Side-chain replacements in a nanobody modelled against an McjB domain protein

The target was the microcin J25-processing protein McjB C-terminal domain-containing protein from Bacillales.

Target sequence: MKKERHSTDREYFTTIHAFVRMMLLNNEFEEAYENIAIHLFPLYASAGQRRAGNIDTYELEQYGKHLYALDEDDHLITSCVSIALTIQSVLFSSGCNADLLIGVKKIDDKLFSHAWVQLENGVSIDPNNKNKDLKVLQTYNMTDYAERWVLSLV

Starting nanobody, numbered sequentially along the chain: QVQLVESGGGVVQPGRSLRLSCAASGSTSSILEMGWYRQAPGKQRELVASIARFDGDTNYADSVKGRFTISRDNSKNTMYLQMNSLKPEDTAVYYCYAEALSFSSRDLGKILTYWGQGTQVTVSS

In silico complex, binder last:
């Protein structure tokens, strides 16, 4: 018996993006990330864990492409990090654990950086398709904040 | 985001050695490259040496090749510049720098350059 792929409503995706942007604008990244993880943990816990194979990654990539298009000339927040974090947040709130990856490479003696999402099965979600041949410098996972979330309930 | 503190400068006679240190703090895991610039009075700041984090490649100015050695101790987040066979023309303020990914909300994901305060090296008899 084959499970139906989990689908994300576009309006929900947009709502999570607004939440992510609010946190990034008002906090340094590490604090924003912790706050987002703690806020989403109740949804993760109640949703039941979802395997990577049950996720409609094409849908998420199309939503991310739309966000990139909206941000093309108005770079108030670096689009790759905010979009990747939004995708990770949507996945986490739906019960799917994924990594946010930040990587770098050198092109013609200039450093290039990029952010994207990787599912537990190794599949990457990168609407901008710029993650090839990057060396991963940072990995962020929201389940690392499980203890912090439990402590916040008191 | 990244703070750099130099030490080890001073006054030495020609032919002697000094070891400069640059201690990094803050978001040090975001550092991609570190190195040293120097600026002599009336001159522009010039690259002395650099070391890449991800592959360890080093680069040196021609004027210091064979005399200076850059190295890194990742366990202490500290970079060193061993300066041997010092000459009066090495007299300058030495600045530590780092290129790192920014995690500030304004520059999130951009590569920025951070500078130390500088440490004076004077080579005179």
């Amino acid at each position: 018996m084959k499970k139906e792929r989990h689908s994300t409503d576009r309006e929900y995706f947009t709502t999570i993006h607004a939440f992510v942007r609010m946190m990034l604008l008002n906090n340094e990244f590490e604090e924003a990330y912790e706050n987002i993880a703690i806020h989403l943990f109740p949804l993760y816990a109640s949703a039941g864990q979802r395997r990577a194979g049950n996720i409609d990654t094409y849908e998420l990539e199309q939503y991310g492409k739309h966000l990139y298009a909206l941000d093309e000339d108005d770079h108030l927040i670096t689009s790759c990090v905010s979009i990747a974090l939004t995708i990770q947040s949507v996945l986490f709130s739906s019960g799917c654990n994924a990594d946010l990856l930040i990587g770098v490479k050198k092109i013609d003696d200039k450093l290039f950086s990029h952010a994207w999402v990787q599912l537990e099965n190794g599949v990457s979600i990168d609407p901008n398709n710029k993650n090839k041949d990057l060396k991963v410098l940072q990995t962020y996972n929201m389940t690392d904040y499980a203890e912090r979330w439990v402590l916040s309930l008191v | 985001q990244v703070q750099l503190v130099e030490s080890g400068g001073g006054v030495v006679q020609p032919g002697r050695s000094l070891r400069l240190s640059c201690a990094a703090s803050g978001s040090t895991s975001s550092i991609l490259e570190m190195g040293w610039y120097r600026q002599a009075p009336g001159k522009q700041r010039e690259l002395v040496a650099s070391i890449a984090r991800f592959d360890g490649d080093t680069n040196y100015a021609d004027s210091v090749k064979g005399r200076f050695t850059i190295s890194r101790d990742n366990s202490k987040n500290t970079m060193y510049l061993q300066m041997n066979s010092l000459k009066p023309e090495d007299t300058a303020v030495y600045y530590c720098y780092a290129e790192a990914l920014s995690f500030s909300s304004r520059d999130l994901g951009k590569i920025l350059t951070y500078w130390g305060q500088g440490t004076q090296v004077t080579v005179s008899s």

Structures and outcomes were all computed rather than measured, with each effect judged by comparing predicted interfaces.

The first step combined L32R in the nanobody's CDR1 with L108Y in CDR3, and the pair was predicted to bind worse than the starting design. One leucine became charged and the other aromatic, but neither design had a reliable placement on the target, so no contact could account for the loss. The starting design remained the incumbent, the best so far and the basis for the next step.

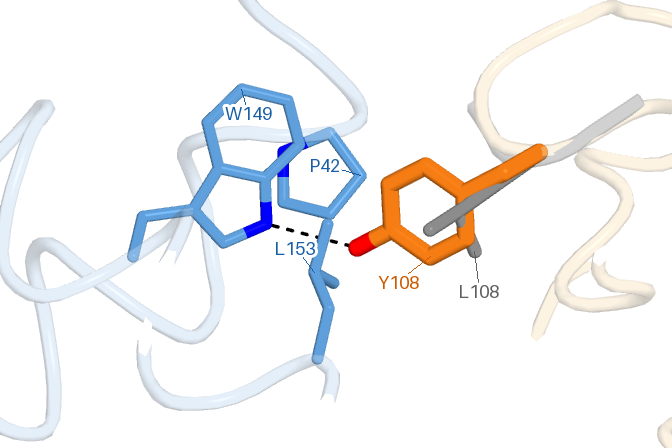
L108Y near target residues P42, W149 and L153, with the old binder laid onto the new pose and, as in all close-ups, the old side chain gray, the new one orange and the target blue. The close-ups each come from a single predicted structure, whose polar contacts are dashed; the discussion ignores those that don't recur across predictions.

In the second step, L108F came out behind in the prediction. Phenylalanine kept the position hydrophobic while trading a branched side chain for a larger, flat ring. The binding mode stayed uncertain, and the leucine was retained.

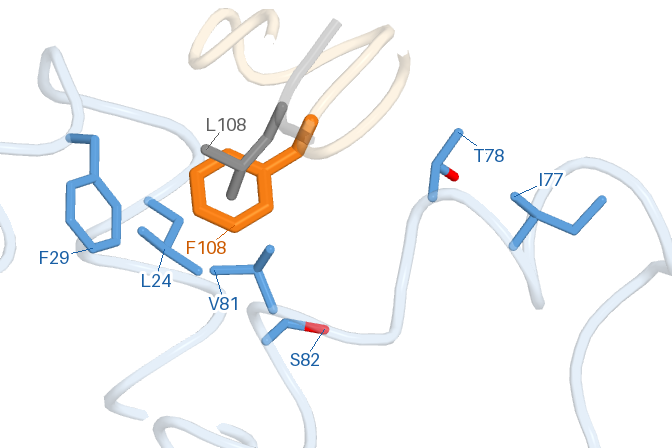
L108F with target residues L24, F29, V81 and S82.

L101I, also in CDR3, left the predicted binding essentially unchanged. Isoleucine has the same size as leucine but branches closer to the backbone. This small change of shape brought no settled pose and was not carried forward.

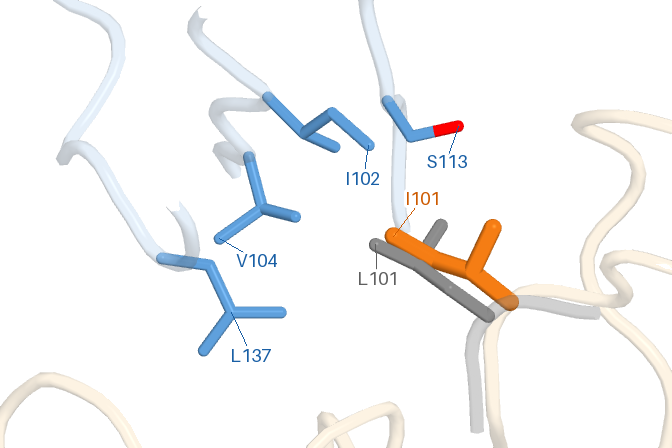
L101I with target residues I102, V104, S113 and L137.

The fourth step paired F103H with S105M and was expected to hurt. It made one CDR3 position more polar and another larger and more hydrophobic. With no dependable contacts to compare, the loss could not be assigned to either, and both were dropped.

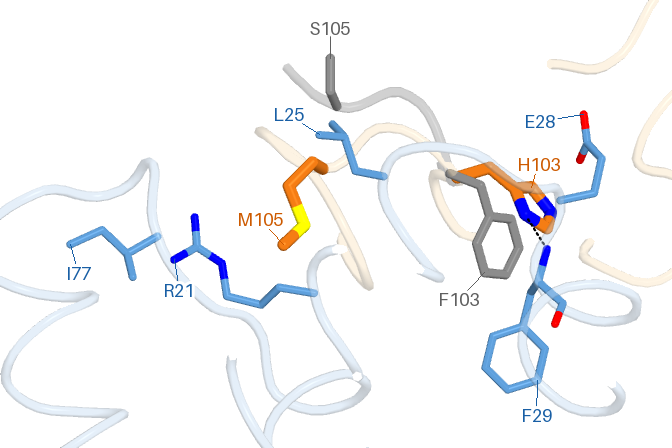
F103H and S105M near target residues R21, L25, E28 and F29, with the old binder laid onto the new pose.

With I111L in CDR3, the modelled interface deteriorated. Moving the branch point alters both the outline of a side chain and its backbone preferences, though the unresolved pose left it unclear whether either mattered. The isoleucine stayed.

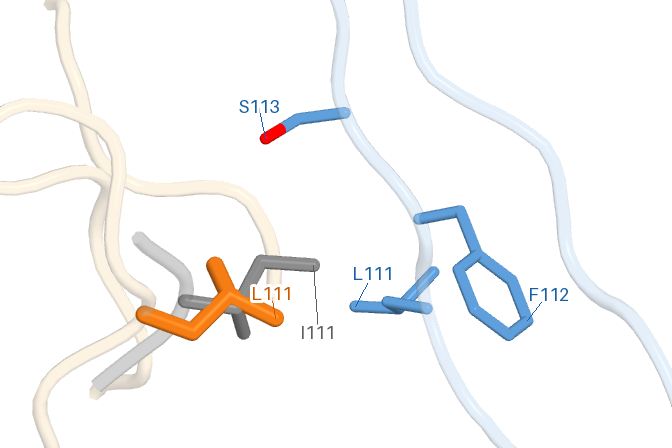
I111L with target residues L111, F112 and S113.

The sixth step made E99F together with I111L, giving what was expected to be a weaker binder than the incumbent. Exchanging an acid for an aromatic ring at the start of CDR3 thus failed to offset a replacement that had already fallen behind alone. The pose remained doubtful, and neither was kept.

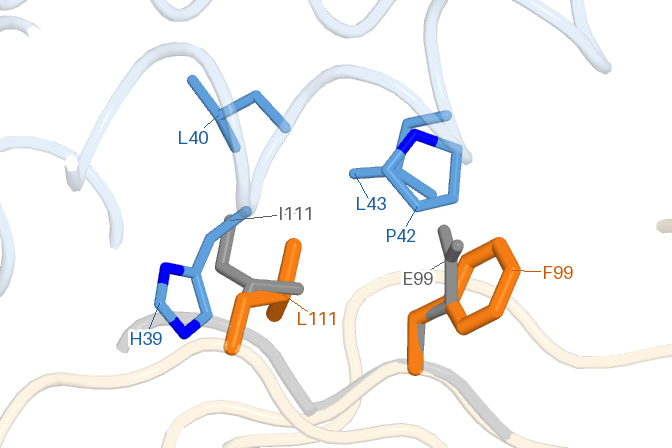
E99F and I111L near target residues H39, L40, P42 and L43, with the old binder laid onto the new pose.

L108Y by itself was predicted to bind worse. No trustworthy contacts emerged, but both tyrosine and phenylalanine had now trailed leucine at this position, which suggested that an aromatic ring suited it less well than a smaller aliphatic group. The incumbent stood.

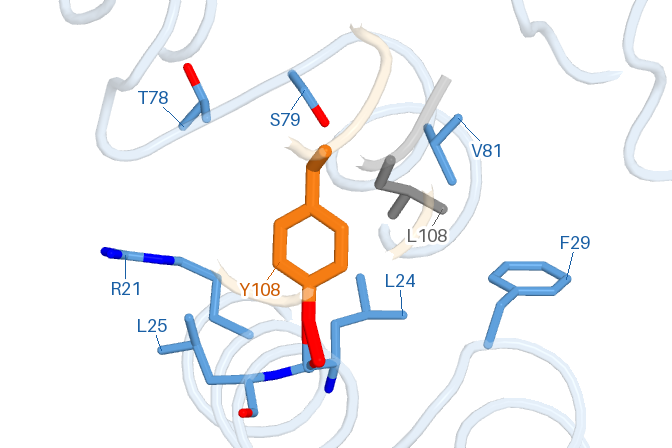
L108Y with target residues L24, L25, F29, S79 and V81.

The eighth step, L32H with F103S, came out behind in the prediction. Both replacements gave up hydrophobic surface, a possible cost if those side chains would otherwise be buried. Without a credible pose this remained conjecture, and the pair was discarded.

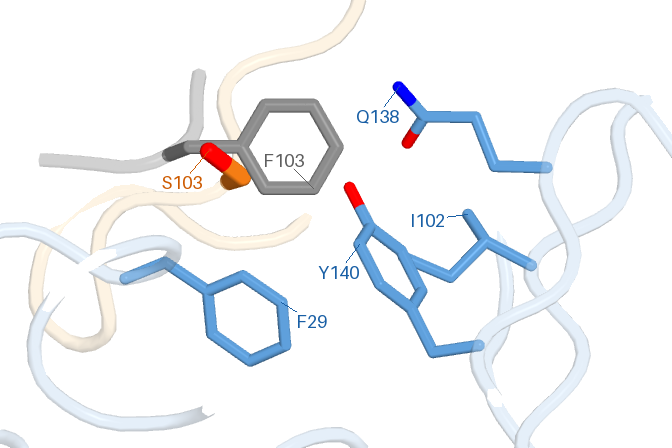
F103S with target residues F29, I102, Q138 and Y140.

With F54Y in CDR2, the modelled interface improved greatly. The nanobody now took up a well-defined position, with Y54 resting against K135 and L137 in the target's strands. An aromatic ring can cover both a leucine and the hydrocarbon stem of a lysine, and the added hydroxyl may have suited the polar surroundings of the lysine's tip. No hydrogen bond from it was identified, however, so the contacts did not explain why one oxygen atom mattered so much. This design became the incumbent.

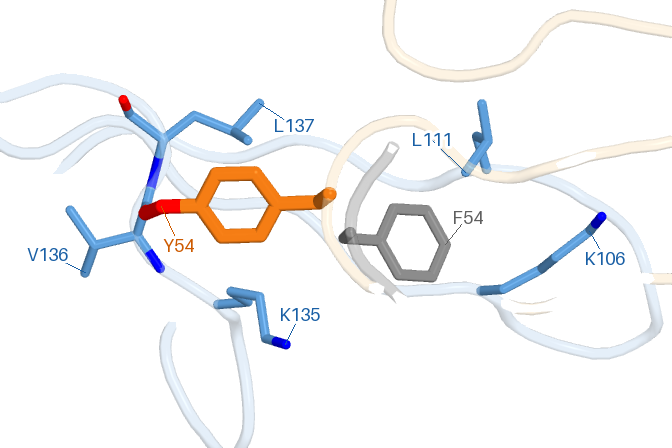
F54Y with target residues K106, L111, K135 and L137.

Y54K, in the tenth step, was expected to be a far weaker binder. The ring that had lain against the target's K135 and L137 was gone, and the pose became uncertain again. A flexible lysine offers less flat surface and would bring a positive charge close to the target's K135, either of which may have contributed. Tyrosine was retained.

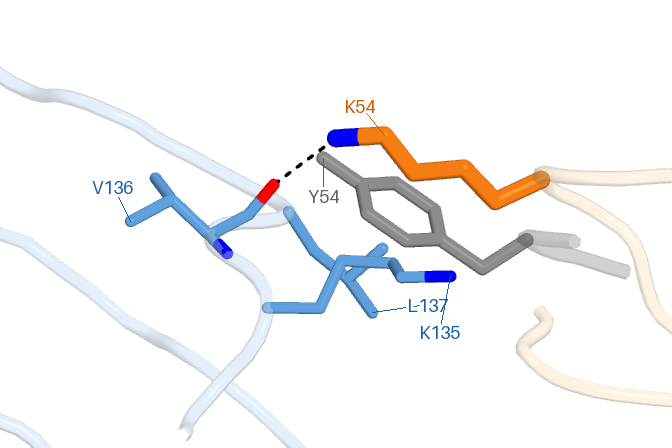
Y54K with target residues K135, V136 and L137.

The CDR3 pair F103R and R106K was predicted to bind far worse. In the incumbent, F103 had nestled against the target's F29 and I102, while R106 only grazed the target's H75; the variant had no reliable placement. Putting a charge against two hydrophobic residues seemed the likelier cause, consistent with the earlier setbacks involving histidine and serine at 103. Each of those changes came with a second replacement, so the inference was tentative. Neither replacement was kept.

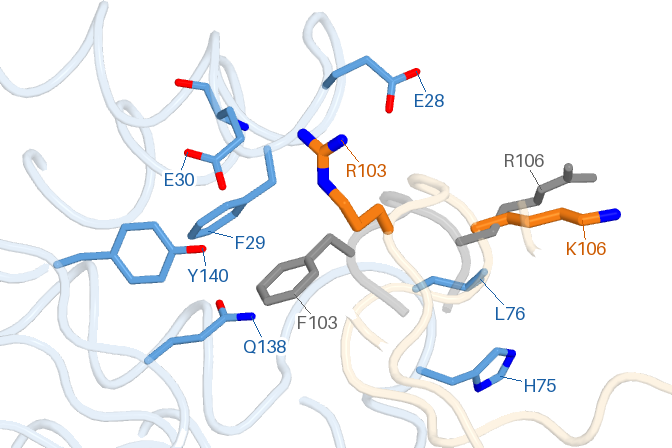
F103R and R106K near target residues F29, H75, L76 and Q138, with the variant laid onto the earlier design's pose.

The twelfth step joined S29L in CDR1 to Y54W, and the modelled interface deteriorated sharply. S29 had made only slight contact with the target's Q138, and Y54 had covered the target's K135 and L137. With both enlarged, the defined pose disappeared. Tryptophan may have been too bulky or leucine poorly accommodated near the glutamine, but the two effects could not be separated. The incumbent was unchanged.

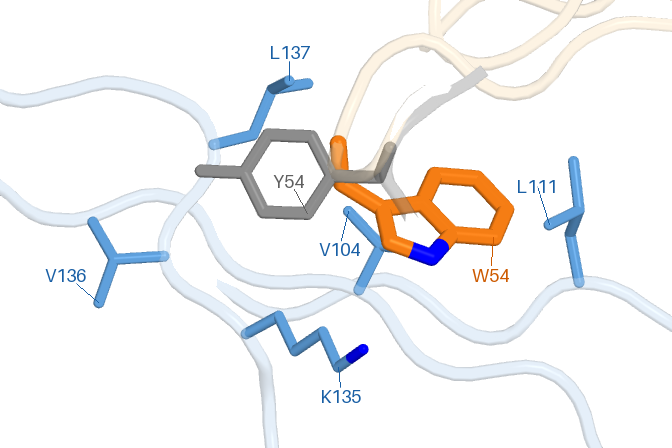
Y54W with target residues V104, L111, K135 and L137.

L32I with E99N came out ahead in the prediction. L32 had leaned on the target's L111, and isoleucine kept that contact while also reaching the target's V104. Position 99 lay against the same target leucine before and after, but now with a shorter, neutral side chain. Elsewhere, the nanobody's E33 gained contact with the target's L111, and the nanobody's L101 met the target's L137 as Y54 lost its hold on that residue. A closer fit to the hydrophobic strand surface and the removal of a charge beside it were both plausible reasons, and neither was tested alone. Both replacements entered the incumbent.

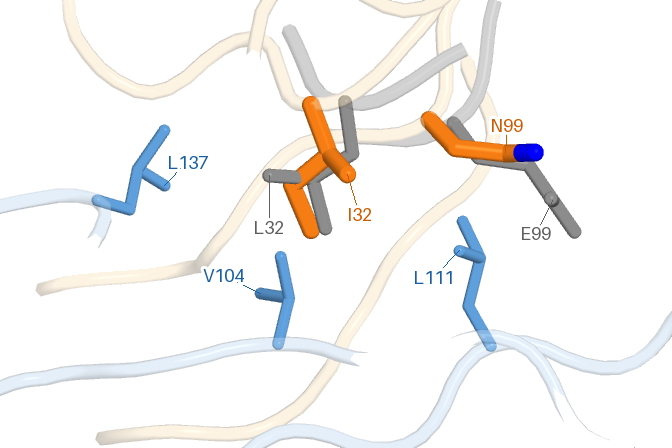
L32I and E99N with target residues V104, L111 and L137.

The fourteenth step combined R53S in CDR2 with L108P and was expected to hurt badly. R53 had merely brushed the target's L137. L108, by contrast, had fitted among the target's L76, S79, V81 and S82 in a largely helical region, with its backbone hydrogen-bonded to the target's H75 and S79. The variant lost the defined pose. Proline lacks a backbone NH, restricts the loop and cannot reach as far as leucine, making it the likelier culprit, although R53S may have contributed. Both were rejected.

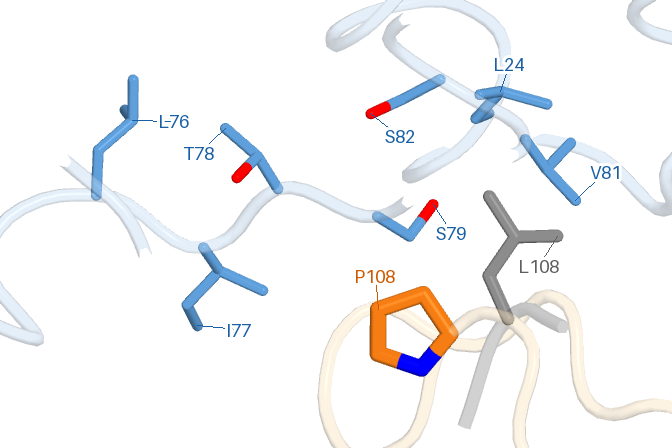
L108P with target residues L24, L76, S79, V81 and S82.

D55V with S105A was predicted to bind worse. Position 55 in CDR2 still only skimmed the target's K135, and position 105 still lay against the target's L25 and L76, so the contacts offered no clear explanation. Losing an acid near a lysine, or a hydroxyl that helped shape CDR3, could have been responsible. The incumbent kept both polar residues.

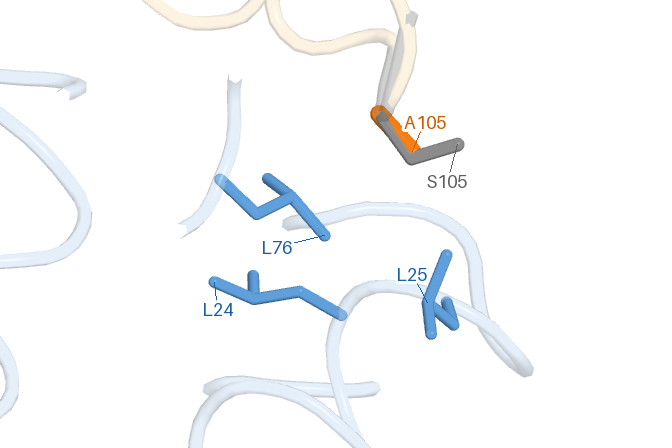
S105A with target residues L24, L25 and L76.

E33R in CDR1 came out far behind in the prediction. E33 had formed a salt bridge with the target's K106 and rested against the target's L111; after the charge reversal, the nanobody could no longer be placed with confidence. The likely reading was that, in this setting, K106 had lost its partner and faced a like charge with nothing to compensate. The replacement was not adopted.

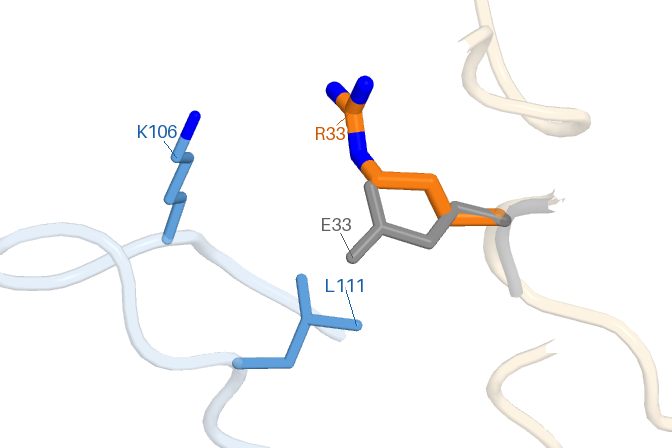
E33R with target residues K106 and L111.

The seventeenth step made E33R together with A52V in CDR2, and the design was expected to be a stronger binder than the incumbent. R33 gave up the glutamate's salt bridge but kept contact with the target's L111 and hydrogen-bonded to the backbone of D109 in a target loop. V52 lightly touched the target's K106, where alanine had made no steady contact. The nanobody's D57 took over the salt bridge to K106, I32 extended to the target's L137, and a backbone hydrogen bond between the nanobody's S29 and the target's Q138 was lost.

Because this variant differed from the previous one only by A52V, the valine was what made the arginine acceptable in the prediction. It may have adjusted CDR2 so that D57 could reach the lysine, though its value without R33 was untested. Both replacements were kept.

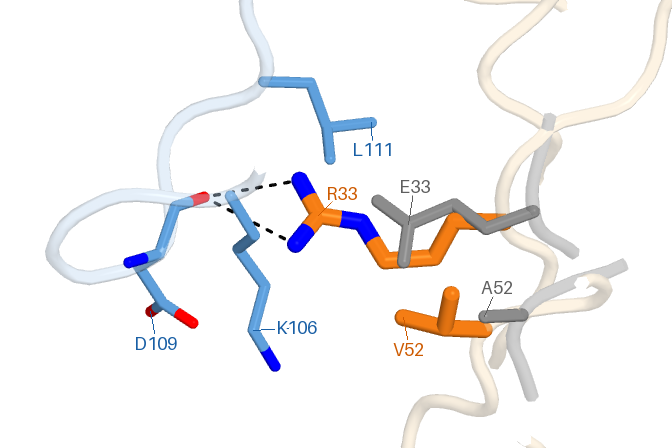
E33R and A52V with target residues K106, D109 and L111.

This was the best design overall. It carried L32I, E33R, A52V, F54Y and E99N, had a confidently modelled interface, and was predicted to bind far better than the start.

Final nanobody: QVQLVESGGGVVQPGRSLRLSCAASGSTSSIIRMGWYRQAPGKQRELVASIVRYDGDTNYADSVKGRFTISRDNSKNTMYLQMNSLKPEDTAVYYCYANALSFSSRDLGKILTYWGQGTQVTVSS

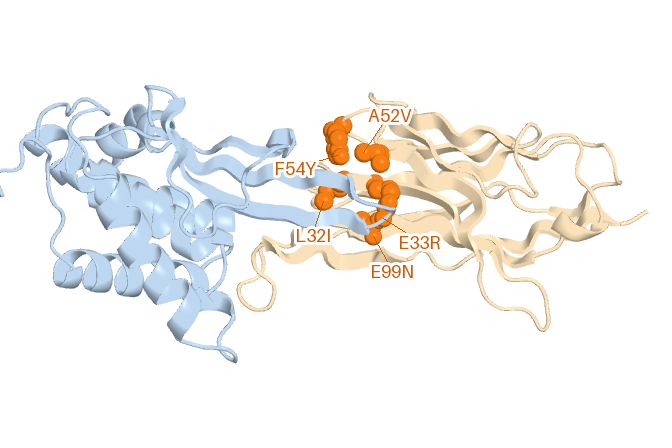
The whole final complex, with the target pale blue, the binder pale orange and the side chains that differ from the start as orange spheres.

Taken together, the predictions favored a binder that covered both the target's hydrophobic strands and its neighboring helices. On the strands, they favored tyrosine at nanobody position 54 against the target's V104, K135 and L137, and an aliphatic residue at 32 against the target's V104, L111 and L137. A neutral N99 and the long side chain of R33 also bordered the target's L111. The target's K106 had an acidic partner in the best-faring designs, either E33 or, with R33 and V52 together, D57.

In CDR3, the predictions favored keeping leucine at 108, seated against the target's L24, F29, V81 and S82 with its backbone bonded to the target's H75 and S79. The nanobody's F103 supplied a ring against the target's F29, I102 and Q138, and L101 added hydrophobic contact with that same I102. The nanobody's I111 lay along target residues L111 to S113, beside a backbone hydrogen bond from the nanobody's G109 to the target's S113.

The predictions argued against lysine or phenylalanine at nanobody position 54, aromatic rings at 108, leucine at 111, and arginine at 33 without the accompanying valine. Less certainly, since they were tried only in pairs, they disfavored proline at 108, tryptophan at 54, and polar or charged side chains at 32 and 103.